Student: The target is a DsrE family protein from Flavobacteriaceae: MNKTSINSFWITIILLSFLNTNQAQESGPVIMDYGKVWKLDQLEFKTNTNLNFKALFDVSYSPKNKQELNGSINTAARFLNMHAQDGVPVSQLKVALVIHGNASDDLLISKAYKAKHGVDNPNEKLIKDLIDAGVKIVFCGQTFVSKGFSKADLIKGVQLSLSAMTALVQFQEEDYKKVF

The starting minibinder is: QKSEEEIVDDLKQILFDELREEAKAAGVGAENSDFIQEAIAQFLDQLSPEELVALLEELEASR

Tutor: All the structures and binding effects we discuss are computed, not measured in a laboratory.

Student: The first variant combines D10E, F16L and D45S. Binder Asp10 grazes target Asn102, while binder Phe16 and Asp45 lie against target Tyr61, Asp45 with a hydrogen bond. What outcome would you anticipate?

Tutor: A predicted decline, with no reliable placement on the target. Shrinking side chains around target Tyr61 may leave its ring poorly held, though the mutations can't be judged separately. The starting design remains the parent, our best so far.

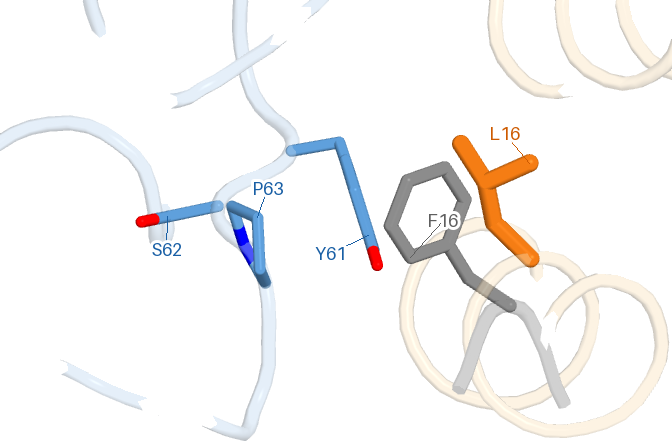
F16L beside target Tyr61, Ser62 and Pro63, with the old side chain gray, the new one orange and target residues blue. In every panel, a dashed line is a polar contact in that particular model; the text goes by what most predictions agree on, which may be fewer bonds.

Student: Assume L19E, D34E and F43V are introduced. Binder Leu19 and Phe43 touch target Phe9, Phe43 also meeting Ser5. Binder Asp34 sits against target Gly71, Asn74 and Arg78, hydrogen bonding to Asn74. Is binding predicted to drop?

Tutor: Yes, sharply, and the docking becomes uncertain. The longer Glu34 may fit Asp34's niche badly, or the loss of hydrophobic bulk may destabilize the binder.

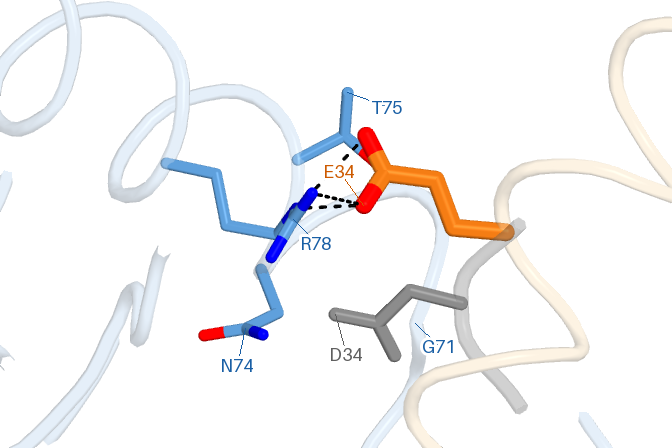
D34E with target Gly71, Asn74, Thr75 and Arg78.

Student: Binder Phe16 rests on target Tyr61, binder Glu22 on target Trp10, and binder Asn32 brushes target Leu19 and Trp38. True or false: F16R, E22I and N32Q together weaken binding.

Tutor: True, it is predicted to be much weaker, with no dependable pose. Replacing an aromatic partner of target Tyr61 with a flexible, charged chain is a plausible cause.

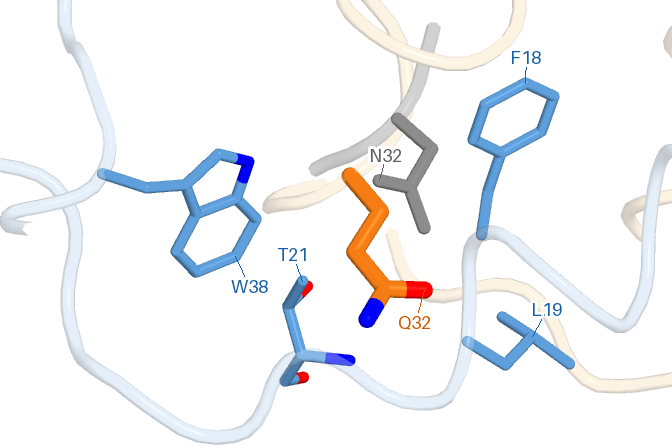
N32Q near target Phe18, Leu19, Thr21 and Trp38.

Student: Glu38, in the binder's second helix, hydrogen bonds to target Ser72 and touches Phe180. Say what E38I does to the interaction.

Tutor: It tightens the modelled interaction. Ile38 gives up the hydrogen bond and nestles against target Thr75 and Phe180. A methyl group and an aromatic ring probably suit a hydrocarbon neighbor better than a carboxylate, which is costly to take out of water. This variant becomes the parent.

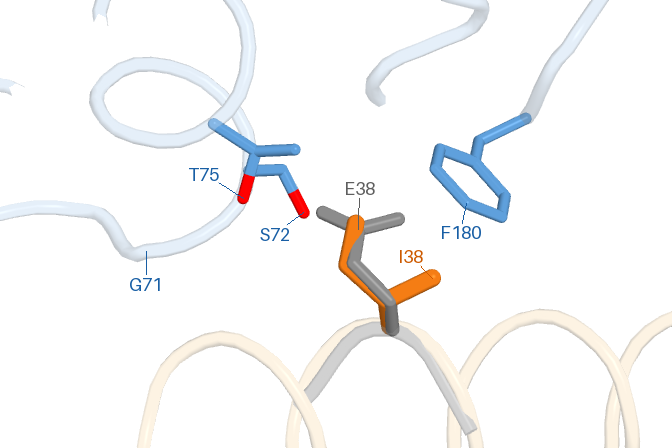
E38I among target Gly71, Ser72, Thr75 and Phe180.

Student: In this parent, binder Gly29 in the loop and Phe35 and Gln46 in the second helix have no lasting target contacts. Do G29T, F35D and Q46S tend to improve or spoil binding?

Tutor: They improve predicted binding, and all are carried forward. Asp35 forms a salt bridge with target Arg78, while Thr29 and Ser46 stay unengaged. Binder Glu31 gains contact with target Gln25, and binder Asp34 loses its packing against target Asn74. The charge pair is an appealing explanation, but it isn't isolated.

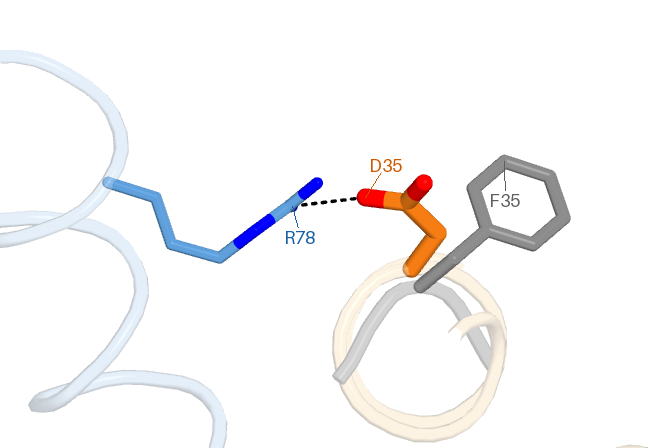
F35D beside target Arg78.

Student: Binder Ile14 and Ala26, in the first helix, have no regular target partners, and Asn32 just skims target Trp38. Does a variant with I14E, A26N and N32Q gain or lose affinity against the parent?

Tutor: It gains predicted affinity and becomes the parent. The binder shifts, bringing its Gln13 against target Tyr61, yet none of the new side chains holds a target contact, so the cause is unclear. N32Q also appeared in an earlier losing variant, which shows how little a combination says about each member.

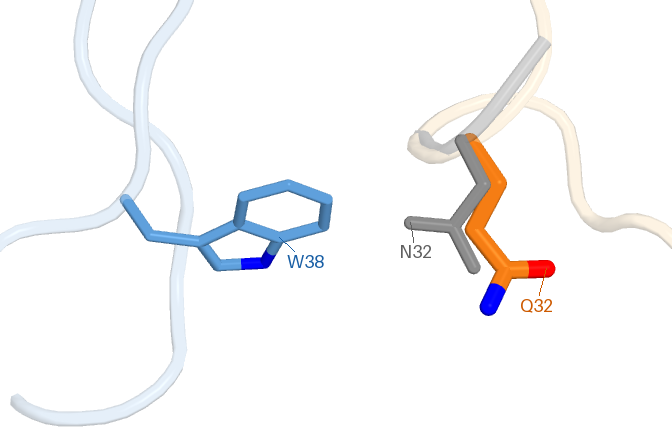
N32Q near target Trp38.

Student: Binder Ile36 makes no persistent contact with the target in this parent. What would you expect from I36T?

Tutor: Essentially no change in predicted binding. Thr36 is also uninvolved, which presumably explains the tolerance. The parent keeps Ile36.

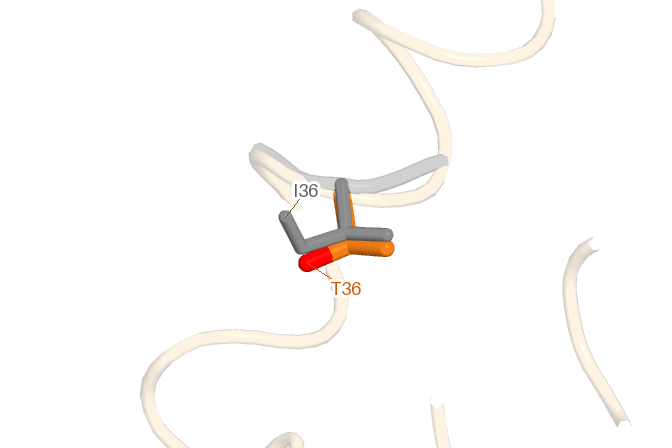
I36T, with no target residue close enough to draw.

Student: Binder Asp10 hydrogen bonds to target Asn102, binder Arg20 makes a salt bridge with target Glu68, and binder Glu31 touches target Gln25 and Trp38. With D10R, R20E and E31R, is binding predicted to drop?

Tutor: Yes, steeply. Arg10 loses its partner, Arg31 makes only glancing contacts, and Glu20 puts negative charge beside target Glu68. The binder moves, losing hydrogen bonds from its Asp17 to target Lys64 and its Gln37 to target Asn70, though Gln37 gains one to Glu68. Repulsion probably contributes, but the other charge reversals may too.

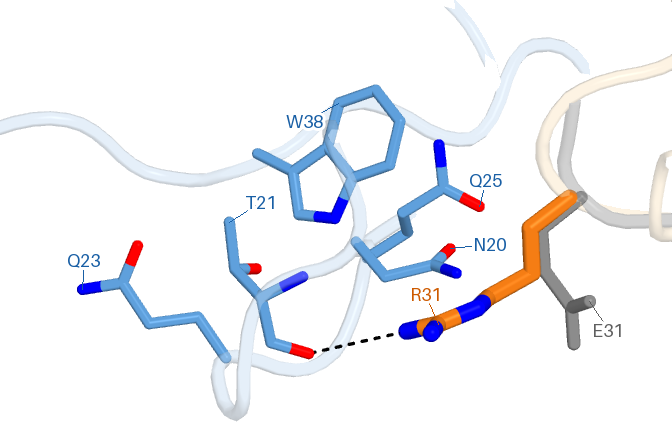
E31R near target Thr21, Gln23, Gln25 and Trp38, with the parent overlaid on the new pose.

Student: Binder Glu22 no longer has a consistent target partner. True or false: E22I alone weakens binding.

Tutor: False; predicted binding barely shifts, and Ile22 finds no partner either. That suggests E22I wasn't the main trouble when combined with F16R, although the parent differed then. It isn't kept.

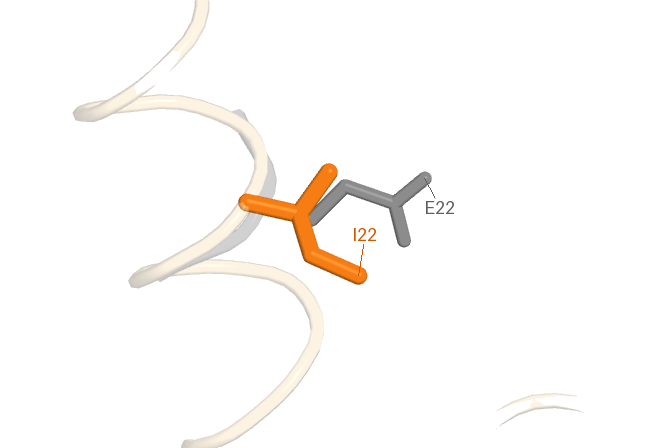
E22I, with no target residue within drawing range.

Student: Binder Phe43 also lacks a stable target contact now. What does F43Y do to the interaction?

Tutor: Nothing notable; the modelled interaction holds. Tyr43 preserves the ring, and its hydroxyl picks up no lasting target partner. The parent stands.

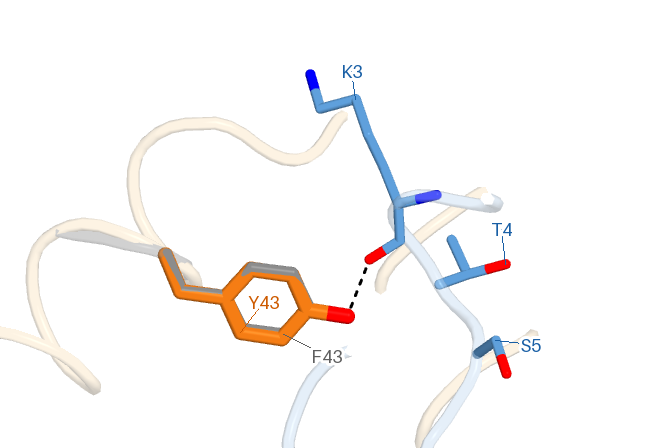
F43Y near target Lys3, Thr4 and Ser5, with the parent overlaid on the new pose.

Student: Asp17, in the binder's first helix, leans on target Lys64 and hydrogen bonds to its backbone. Does D17L improve or spoil binding?

Tutor: It spoils predicted binding badly, leaving no trustworthy arrangement. Leucine is similar in size, but its side chain can neither accept a hydrogen bond nor complement lysine's charge. This spot seems to need a polar, probably acidic, residue.

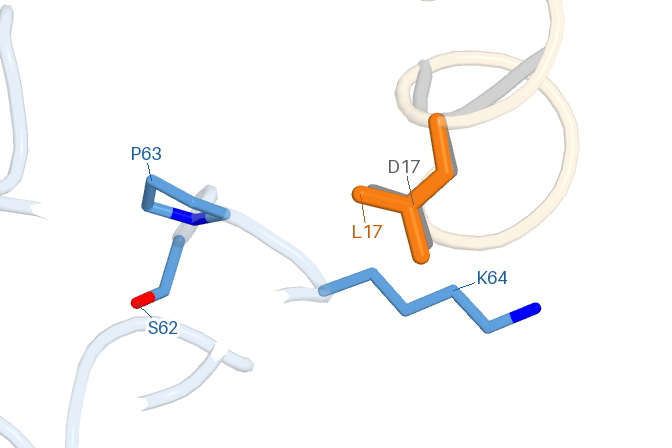
D17L overlaid on the parent's pose, beside target Ser62, Pro63 and Lys64.

Student: Binder Lys12 lies along target Tyr61, binder Asp17 holds target Lys64, and binder Gln42 touches target Phe180. Does combining K12L, D17K and Q42M gain or lose affinity?

Tutor: It loses a great deal of predicted affinity and has no settled pose. Lys17 would bring positive charge toward target Lys64. Since replacing Asp17 was damaging by itself, this says little about the other mutations.

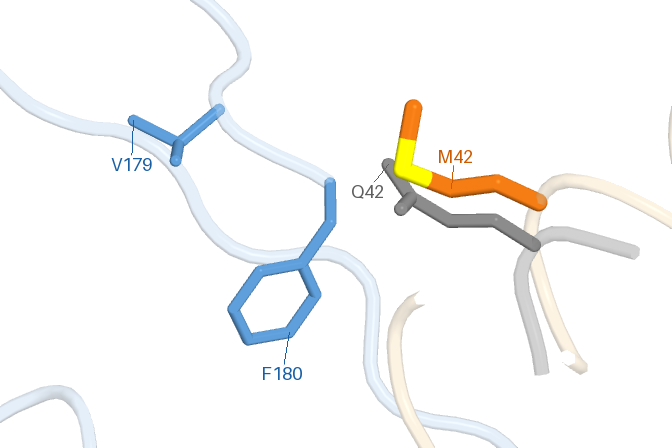
Q42M overlaid on the parent's pose, near target Val179 and Phe180.

Student: Next come K12M, R20Q and E31D. Binder Lys12 meets target Tyr61, binder Arg20 pairs with target Glu68, and binder Glu31 reaches target Gln25 and Trp38. What do you anticipate?

Tutor: A predicted decline. Met12 still touches target Tyr61, but Gln20 offers Glu68 only a hydrogen bond, and the shorter Asp31 keeps Trp38 without Gln25. New contacts with target Trp10 and Lys147 appear, while hydrogen bonds to target Asn102, Lys64 and Asn70 disappear. Losing the salt bridge may be part of the cost.

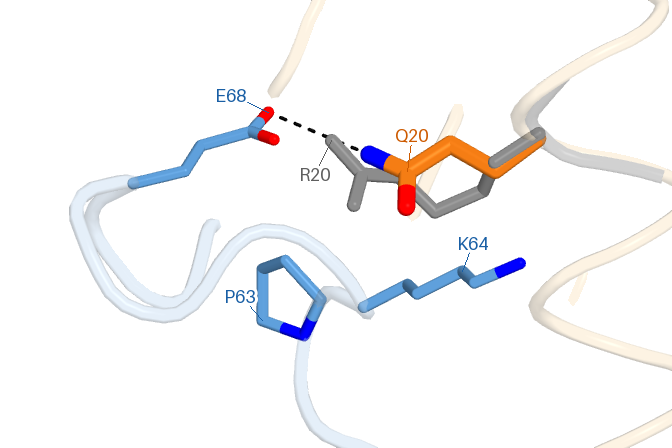
R20Q near target Pro63, Lys64 and Glu68, with the parent overlaid on the new pose.

Student: Binder Val8, in the first helix, doesn't engage the target. Assume V8I is introduced. Is binding predicted to drop?

Tutor: No, it's predicted to stay level. Ile8 remains clear of the target, so the extra carbon apparently adds nothing. The parent keeps Val8.

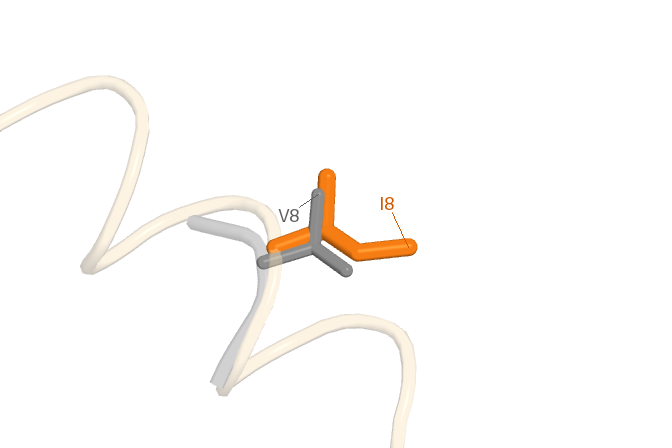
V8I, with no target residue near enough to show.

Student: Binder Glu21, Ala30 and Glu60, each in a different helix, have no sustained target contacts. True or false: E21D, A30E and E60Q weaken binding.

Tutor: False; computed binding hardly moves, and the parent stays. Glu30 and Gln60 remain unengaged. Asp21 gains a salt bridge to target Lys64, but binder Asp17 loses its hydrogen bond to that residue's backbone. These may cancel, and Asp17's value probably goes beyond that bond.

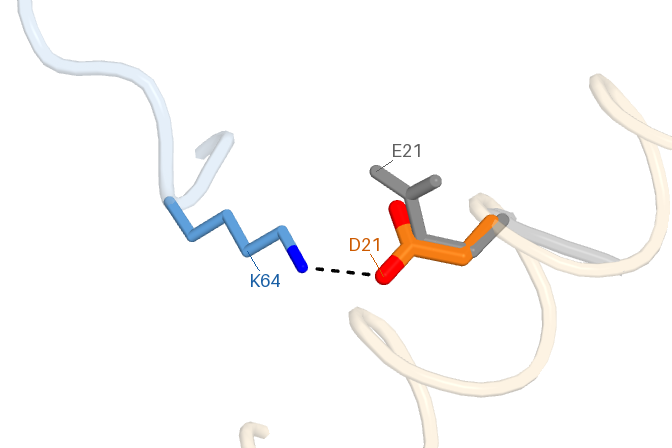
E21D beside target Lys64.

Student: Binder Gln37 hydrogen bonds to target Asn70, Ser72 and the Gly71 backbone. Binder Ile38 touches target Thr75 and Phe180, and binder Gln42 also meets Phe180. Say what Q37V, I38V and Q42N do.

Tutor: They greatly loosen the predicted interaction, and the binder repositions. Val37 touches target Gly71 without the hydrogen bonds, Val38 retains both partners, and Asn42 scarcely reaches target Phe180. Losing Gln37's polar network is the likeliest cause, though every side chain here gets smaller.

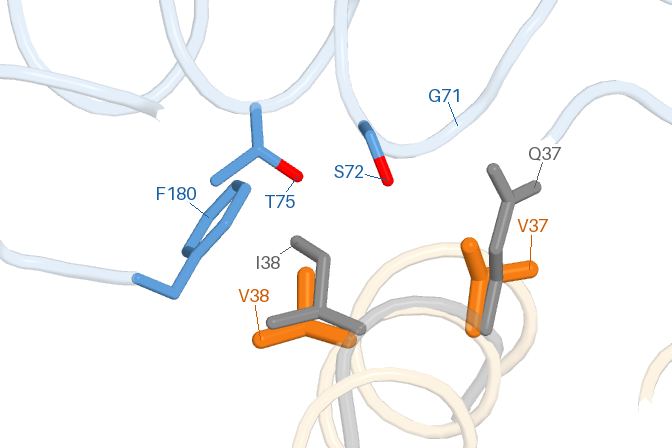
Q37V and I38V among target Gly71, Ser72, Thr75 and Phe180, with the parent overlaid on the new pose.

Student: Binder Phe16 sits against target Tyr61, binder Arg20 pairs with target Glu68, and binder Glu21 is free. Do F16R, R20M and E21D improve or spoil binding?

Tutor: They severely spoil predicted binding, and no convincing pose emerges. E21D was tolerated in another combination, so suspicion falls on losing the aromatic ring, the salt bridge, or both.

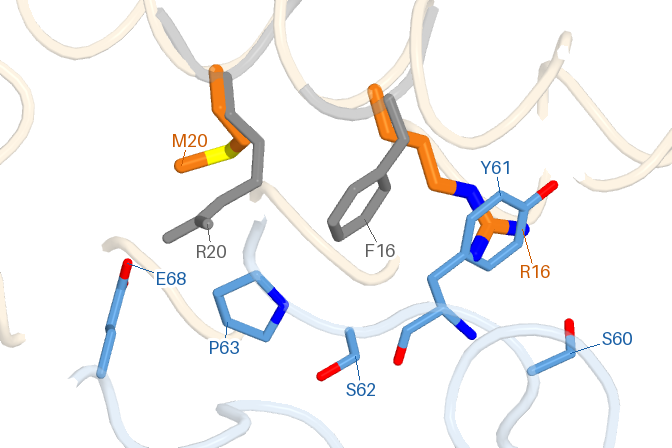
F16R and R20M overlaid on the parent's pose, near target Tyr61, Pro63 and Glu68.

Student: Ala41, in the binder's second helix, touches target Tyr61. Does A41W gain or lose affinity?

Tutor: It loses predicted affinity heavily, and the placement becomes unreliable. Alanine is already in contact, so tryptophan probably has no room and crowds the surrounding interface.

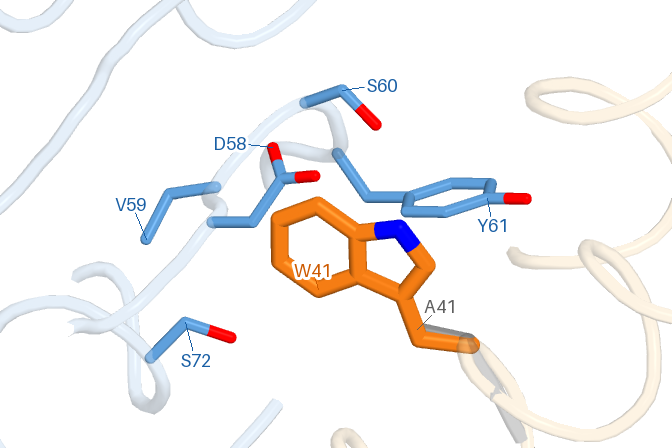
A41W overlaid on the parent's pose, near target Val59, Ser60, Tyr61 and Ser72.

Student: Which design is best overall?

Tutor: The parent carrying I14E, A26N, G29T, N32Q, F35D, E38I and Q46S. It is predicted to bind far better than the start, with a confidently modelled interface: QKSEEEIVDDLKQELFDELREEAKANGVTAEQSDDIQIAIAQFLDSLSPEELVALLEELEASR

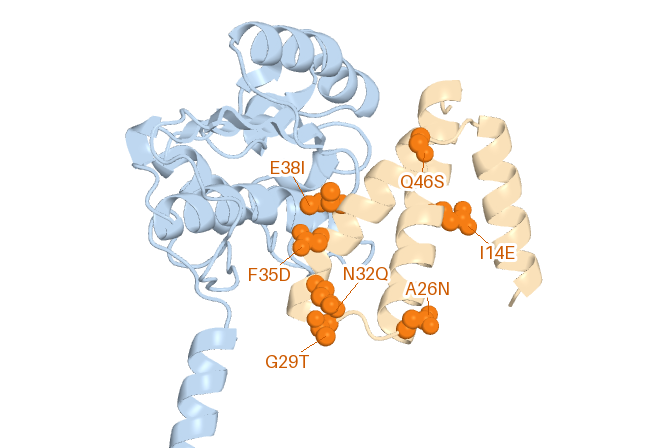
The final complex, with the target pale blue, the binder pale orange and side chains differing from the start as orange spheres.

Student: What does this target want from a binder?

Tutor: The predictions favor a snug enclosure of target Tyr61 by binder Lys12, Gln13, Phe16, Ala41, Leu44 and Asp45, with a small residue at 41 and probably an aromatic one at 16. They also favor hydrophobic Ile38 against target Thr75 and Phe180, with binder Gln42 alongside.

Around these, they favor matched polar groups: binder Asp17 at target Lys64, Arg20 at target Glu68, Asp35 at target Arg78, Asp34 at target Asn74, and Gln37 bonding to target Asn70, Gly71 and Ser72. Single mutations support the preferences at binder positions 17, 38 and 41; the rest are inferred from combinations and contacts.

The changes to avoid are bulk at binder position 41, hydrophobic or positive residues at 17, negative charge facing target Glu68, and removal of binder Gln37's hydrogen bonding. The substitutions tried alone at binder positions 8, 22, 36 and 43, outside the final interface, offer no predicted gain.